Target, the sulfur carrier protein ThiS from Bacillaceae: MMIHVNGCQTNVPSDVRTMEQLMHYYELQAKSMIVELNKAIVNKDKYASTSLQNGDCIEFVHFVGGG

Starting binder, a nanobody (VHH): QVQLVESGGGLVQAGDSLRLSCAASGRTDNIYYMGWFRQALGKEREFVAVIRWSNGSSYYTDSVKGRFTISRDNAKNTVYLQMNSLKPEDTAVYYCARLDRKDGSGPVVREVEIYWGQGTQVTVSS

This is the structural model for those sequences.
Amino acid sequence: MMIHVNGCQTNVPSDVRTMEQLMHYYELQAKSMIVELNKAIVNKDKYASTSLQNGDCIEFVHFVGGG
Amino acid sequence: QVQLVESGGGLVQAGDSLRLSCAASGRTDNIYYMGWFRQALGKEREFVAVIRWSNGSSYYTDSVKGRFTISRDNAKNTVYLQMNSLKPEDTAVYYCARLDRKDGSGPVVREVEIYWGQGTQVTVSS
């Protein structure tokens, strides 16, 4: 399956079908993370039920502290 | 210099509404999200709501869904939090947060810089 992550086209294994599985594939934790699918924020409670499709655009946004 | 000016806090009764405002100043072309966090006495600061600056997509913590609405006015660089059906457990100092886009993000994860306001007290009595 071909998707875009942080603006970059990438292929993921066919068994990566949900946002939760994609985060697991990249070894990402939900702490301090905002997740977007096609520029819409995905609620943490819905990661497991959010299906990915070929051509989807995903952003993983991690906070770091500012002044 | 980035500055955030919050307003709209106060003392109200359970069931009342308040509207918080936060105006951002300084360079504003890097704003990725703005949002609200809160800190109750003796607790850690917790997330309340965030809005994507470019398109208004929003996200809320579970305890405020259906009661609070985040919105923005890009022309005024201002974010709002409409708080309806307030409960005593909503009592906290509410902090405006500005999340700026940060250059040099990695290939998978985008990083942001967070700037905080000084906070505004919201007190909800029963």

Residues are numbered sequentially along each chain, not by an antibody scheme. All structures and binding outcomes described here are computed predictions, and none is an experimental measurement.

The site lies mainly on the β-strands of ThiS. In the starting model, the binder's CDR3 loop pairs with the backbone of target Phe60 and Phe60's strand neighbor His62, and covers target Tyr26, Leu28, Phe63 and Val64. CDR1 and CDR2 meet an adjoining surface formed by target Ile34, Ile41, Asn43 and Val61. Two acidic target residues, Glu36 and Glu59, form salt bridges with binder Arg52 and Arg110, respectively. Each mutant is made from, and compared with, the best design so far, called the parent.

## Mutant 1: Y33K + I114F

Predicted affinity decreases sharply with Y33K + I114F, and the starting design remains the parent. Binder Tyr33 in CDR1 rests against target Ile34, Ile41 and Val61 and hydrogen-bonds to Glu36, while binder Ile114 in CDR3 contacts target Phe63 and Val64. The mutant cannot be placed reliably on the target, so its contacts are unknown. Removing an aromatic ring from a hydrophobic patch is a plausible cause, but either swap could contribute.

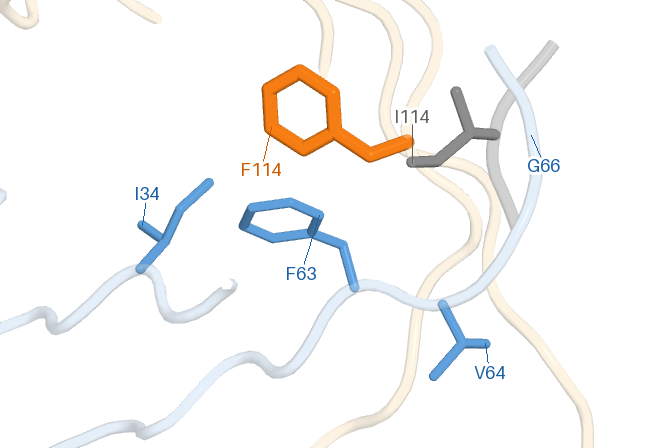
The I114F swap is shown with the old side chain in gray, the new one in orange, and target Ile34, Phe63, Val64 and Gly66 in blue. Throughout, dashed lines are the polar contacts of just the one model drawn; the discussion ignores those that don't recur across predictions.

## Mutant 2: V112A

V112A leaves predicted affinity essentially unchanged and is not retained. The CDR3 valine lies against target Phe63, whereas the alanine makes backbone hydrogen bonds with target His62 and Val64, which need no particular side chain. Elsewhere, binder Ser57 loses its hydrogen bond to target Ile41, and binder Ile114 its contact with target Val64. These gains and losses may roughly cancel.

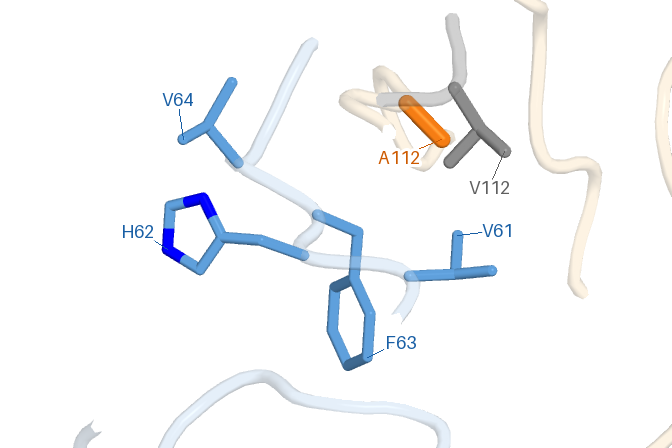
The V112A swap appears beside target Val61, His62, Phe63 and Val64.

## Mutant 3: S105F + E113R

The S105F + E113R mutant underperforms in silico and is discarded. Both positions are in CDR3, at the margin of the interface. Binder Ser105 only grazes target Asn6, and the phenylalanine finds no lasting partner. Binder Glu113 has no stable contact, and the arginine merely brushes target Gly66. Such marginal contacts do not explain the decline.

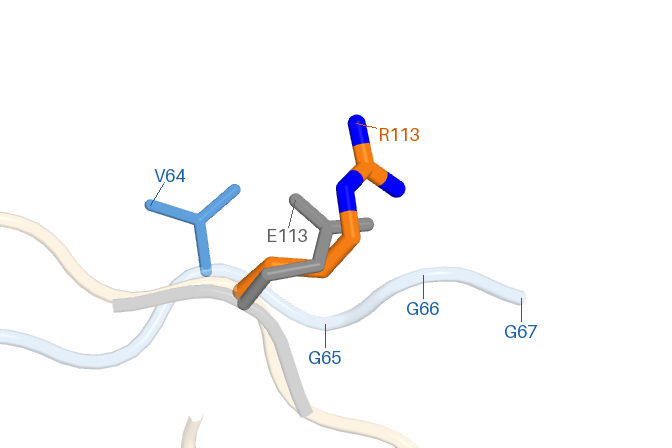
The E113R swap is drawn with target Val64, Gly65, Gly66 and Gly67.

## Mutant 4: V108R

V108R is predicted to weaken binding, so the parent stands. Binder Val108 in CDR3 sits against the rings of target Tyr26 and Phe60. Arginine keeps the first contact, loses the second and hydrogen-bonds through its backbone to target Asn6. Binder Tyr59 gains a hydrogen bond to target Asn43, but binder Gly106 and Arg110 lose theirs to target Asn6, as does binder Asn55 to target Lys39. A long, charged side chain probably fits this aromatic patch less well than a compact one.

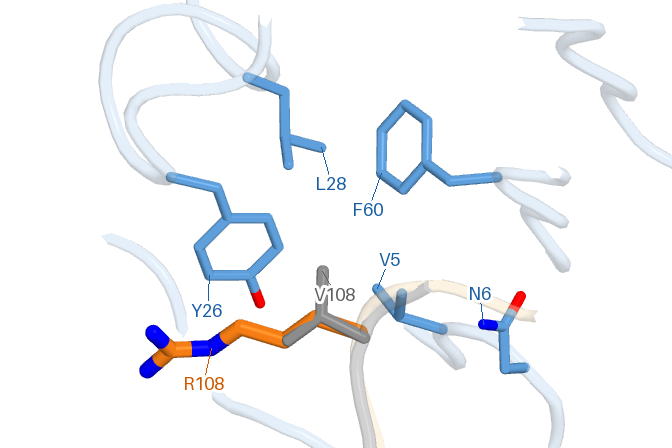
The V108R swap is shown among target Val5, Asn6, Tyr26, Leu28 and Phe60.

## Mutant 5: V108F + Y115F

V108F + Y115F is inferior by the score, and neither swap is kept. In the parent, binder Val108 contacts target Tyr26 and Phe60, while binder Tyr115 has no persistent partner. The mutant yields no trustworthy binding arrangement for comparison. Since phenylalanine is hydrophobic, the result hints that size matters at position 108, although an effect of Y115F cannot be excluded.

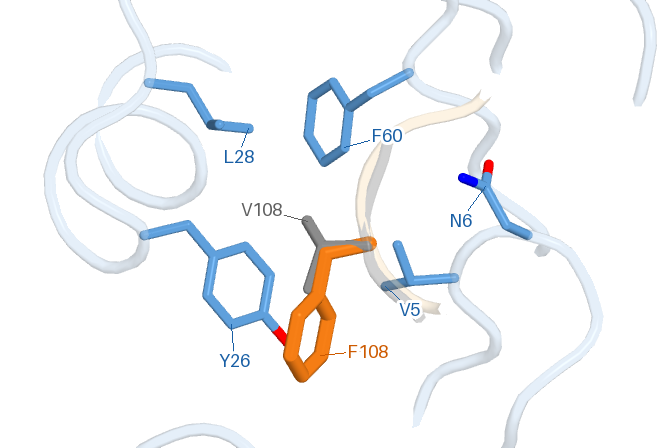
The V108F swap is drawn with target Val5, Asn6, Tyr26, Leu28 and Phe60.

## Mutant 6: Y59A

Predicted affinity increases with Y59A, and this mutant becomes the parent. Alanine at this CDR2 position contacts target Ile41 and Asn43, just as the tyrosine does. The neighboring framework residue, binder Tyr60, gains a backbone hydrogen bond to target Asn43, while binder Ile114 loses its packing against target Val64. Removing the bulky ring may let the binder's main chain settle closer to the target loop.

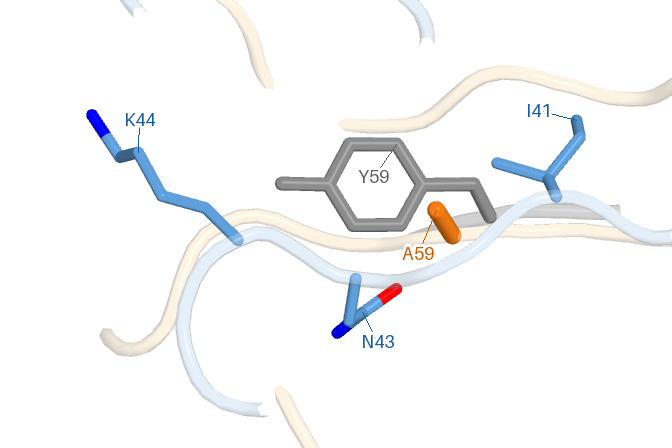
The Y59A swap appears next to target Ile41, Asn43 and Lys44.

## Mutant 7: R52W + E111N

R52W + E111N is predicted to diminish binding and is dropped. Binder Arg52 in CDR2 lies along target Glu36, Lys39 and Ile41 and forms a salt bridge with the glutamate. Tryptophan still touches target Glu36 and Lys39 but has no charge to offer. In CDR3, E111N exchanges packing against target Val64 for a hydrogen bond to target His62. Binder Tyr60 also loses its bond to target Asn43. The missing salt bridge is a likely cost, though the swaps are not tested separately.

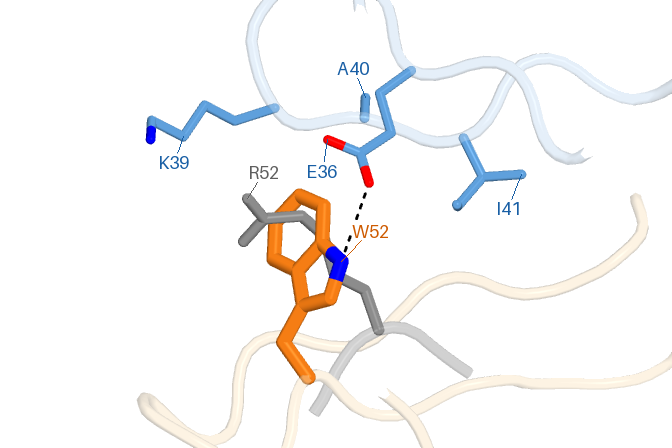
The R52W swap is shown with target Glu36, Lys39, Ala40 and Ile41.

## Mutant 8: E113T

E113T performs about as well as the parent in silico and is not adopted. In this parent, binder Glu113 hydrogen-bonds to the backbone of target Gly67, the last residue of the chain. Threonine gives up that bond and only skims target Val64, Gly65 and Gly66. A bond to a presumably flexible glycine tail appears to be worth little.

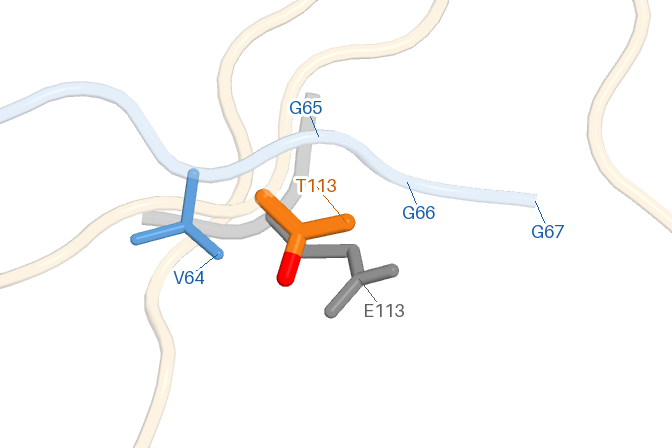
The E113T swap is drawn alongside target Val64, Gly65, Gly66 and Gly67.

## Mutant 9: Y32K + E113T

Y32K + E113T is predicted to strengthen binding, and both swaps are carried forward. In CDR1, binder Tyr32 leans on target Val61, whereas the lysine forms a salt bridge with target Glu59. Binder Tyr33 also gains packing against target Glu36. Binder Thr113 again replaces the bond to target Gly67 with faint contacts. Because E113T alone is neutral on the same parent, the gain points to Y32K, probably through its pairing with the acidic side chain.

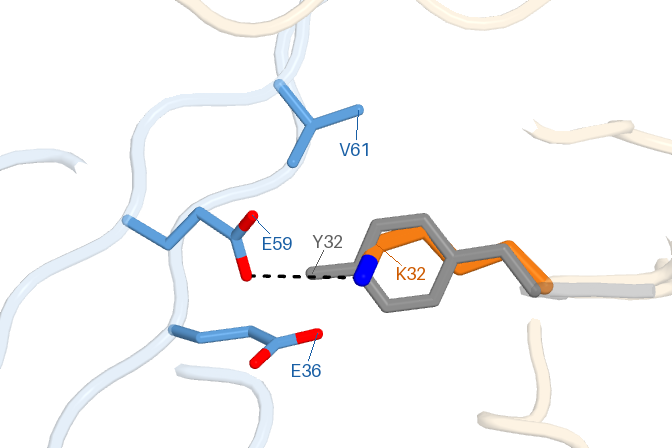
The Y32K swap appears with target Glu36, Glu59 and Val61.

## Mutant 10: D29S

With D29S, predicted affinity holds steady, and the parent is kept. Neither aspartate nor serine at this CDR1 position makes a lasting contact with ThiS, which is consistent with the neutral result. Binder Glu111 picks up a contact with target Val64, without evident benefit.

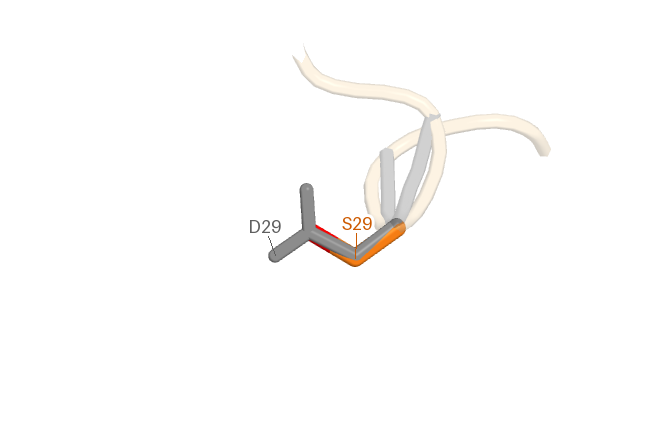
The D29S swap is shown with no target residue near enough to be drawn.

## Mutant 11: K32I

K32I underperforms the parent in silico, so the lysine stays. Isoleucine cannot form the salt bridge with target Glu59 and establishes no stable contact in its place. Binder Arg52 also loses packing against target Lys39 and Ile41, and binder Arg110 against target Asn6. Lysine thus outranks both tyrosine and isoleucine, suggesting that position 32 benefits more from positive charge than from hydrophobic bulk.

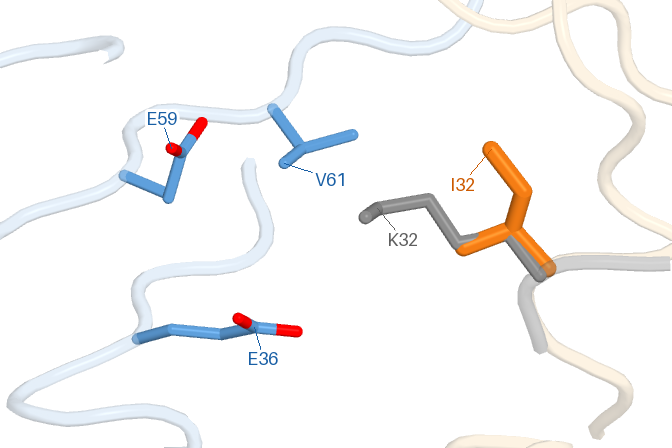
The K32I swap is drawn near target Glu36, Glu59 and Val61.

## Mutant 12: L99I + V108R

Predicted affinity decreases for L99I + V108R, which is set aside. At binder position 99 in CDR3, leucine and isoleucine both contact target Phe63. Binder Arg108 preserves the valine's contact with target Tyr26 and adds a backbone hydrogen bond to target Asn6, so the contacts alone do not account for the loss. V108R is the likelier cause, given its effect in mutant 4, but L99I is never tested alone.

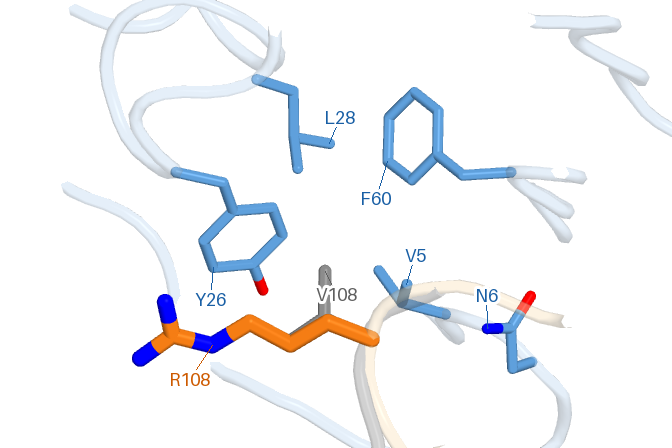
The V108R swap appears with target Val5, Asn6, Tyr26, Leu28 and Phe60.

## Mutant 13: Y33M + V109Y

By the score, Y33M + V109Y is far inferior to the parent and is rejected. Binder Met33 still touches target Ile34, Glu36 and Ile41, but lacks the tyrosine's hydrogen bond to Glu36 and its contact with Val61. In CDR3, V109Y keeps target Phe60 and His62, loses Leu28 and adds a backbone hydrogen bond to Asn6.

Nearby contacts rearrange as well: binder Lys32 reaches target Glu36 and Val61, binder Val108 reaches target Leu28, and binder Arg52 stops packing against target Glu36. Both mutants lacking Tyr33 fall steeply, which suggests that its ring and hydroxyl matter, although each carries a second swap.

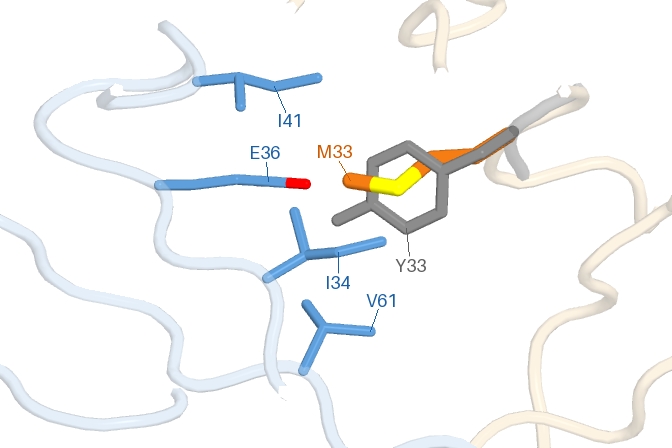
The Y33M swap is shown against target Ile34, Glu36, Ile41 and Val61.

## Mutant 14: E111Y

E111Y has no appreciable effect on predicted binding, and the parent is unchanged. Binder Glu111 makes only glancing contact with target His62 and Val64, whereas the tyrosine rests against the histidine. Binder Lys102 gains a contact with target Val64, and binder Ile114 loses one with target Gly65. The added aromatic packing is apparently not enough by itself.

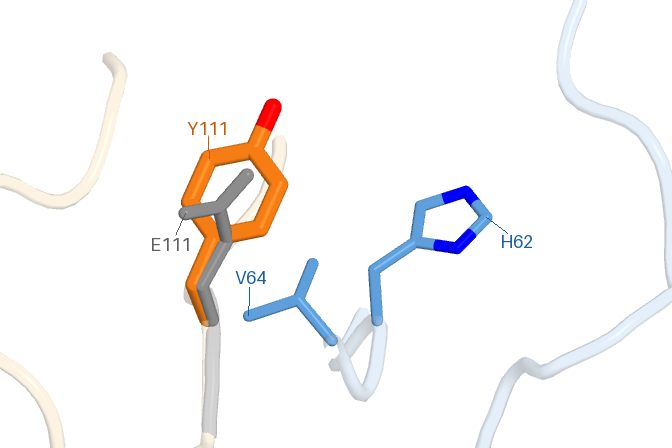
The E111Y swap is drawn beside target His62 and Val64.

## Mutant 15: R52S + L99S

R52S + L99S is predicted to weaken binding severely and is not kept. Binder Ser52 loses the arginine's salt bridge and packing, leaving only a faint touch on target Ile41. Binder Ser99 scarcely reaches target Phe63, which the leucine covers. Elsewhere, binder Glu111 gains contact with target Val64, and binder Ile114 loses target Gly65. Serine is probably too short and polar for either role, but the loss cannot be divided between the swaps.

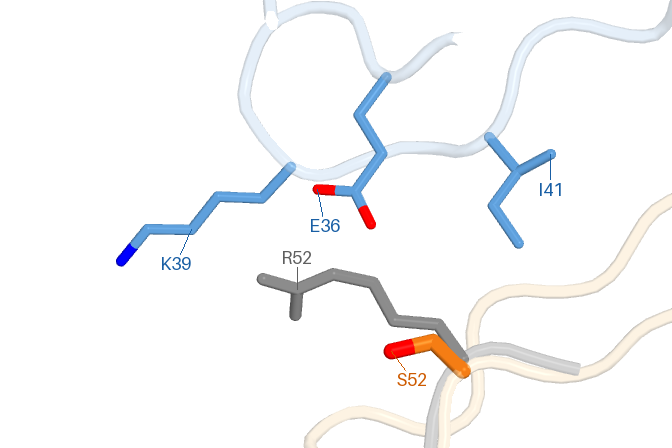
The R52S swap appears near target Glu36, Lys39 and Ile41.

## Mutant 16: E111Y + V112A

E111Y + V112A outperforms the parent in silico, and both swaps are retained. Binder Tyr111 packs against target His62, which the glutamate only grazes. Binder Ala112 keeps the valine's backbone hydrogen bonds with target His62 and Val64 but gives up its packing against Val61 and Phe63. Contacts of binder Phe37 with target Phe63, and of binder Ile114 with target Gly65, also disappear.

Each swap is neutral alone, although V112A is tested singly only on the starting design. The smaller residue may give the paired strands room to accommodate the tyrosine, but the contacts do not establish a mechanism.

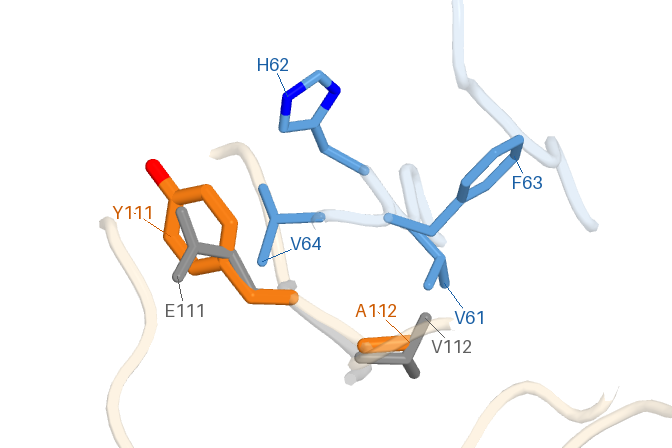
The E111Y + V112A swaps are shown with target Val61, His62, Phe63 and Val64.

## Final design

The best design is mutant 16, which carries Y32K + Y59A + E111Y + V112A + E113T relative to the start. Its predicted affinity is far higher than that of the starting nanobody, and its interface is modelled with confidence.

Final sequence: QVQLVESGGGLVQAGDSLRLSCAASGRTDNIKYMGWFRQALGKEREFVAVIRWSNGSSAYTDSVKGRFTISRDNAKNTVYLQMNSLKPEDTAVYYCARLDRKDGSGPVVRYATIYWGQGTQVTVSS

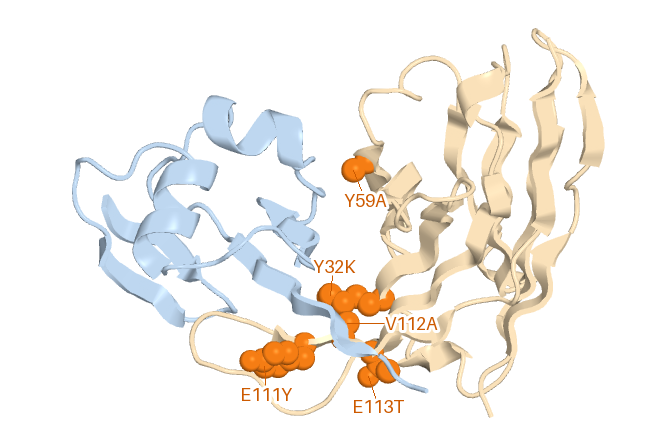
The whole final complex is shown with the target in pale blue, the binder in pale orange and the side chains that differ from the start as orange spheres.

## What the predictions favor

Against ThiS, the predictions favor a CDR3 that runs along the target backbone from Phe60 to Gly66, held by main-chain hydrogen bonds from binder positions 110, 112 and 114. Aliphatic side chains cover the nearby hydrophobic surface: binder Leu99 and Ile114 on target Phe63, and binder Val108 and Val109 around target Tyr26, Leu28 and Phe60. Tyrosine at binder position 111 helps when combined with alanine at 112.

The target's acidic residues are best met by positive charges, with binder Lys32 and Arg110 at target Glu59 and binder Arg52 at target Glu36. Binder Tyr33 combines a hydrogen bond to that same Glu36 with hydrophobic packing, and alanine is preferred to tyrosine at binder position 59. Binder positions 29 and 113 tolerate the small polar residues tried.

The predictions disfavor arginine, and perhaps any large side chain, at binder position 108, as well as loss of the charge at 32. Replacing binder Tyr33 or Arg52, or shortening Leu99 to serine, also appears best avoided, though that evidence comes only from paired swaps.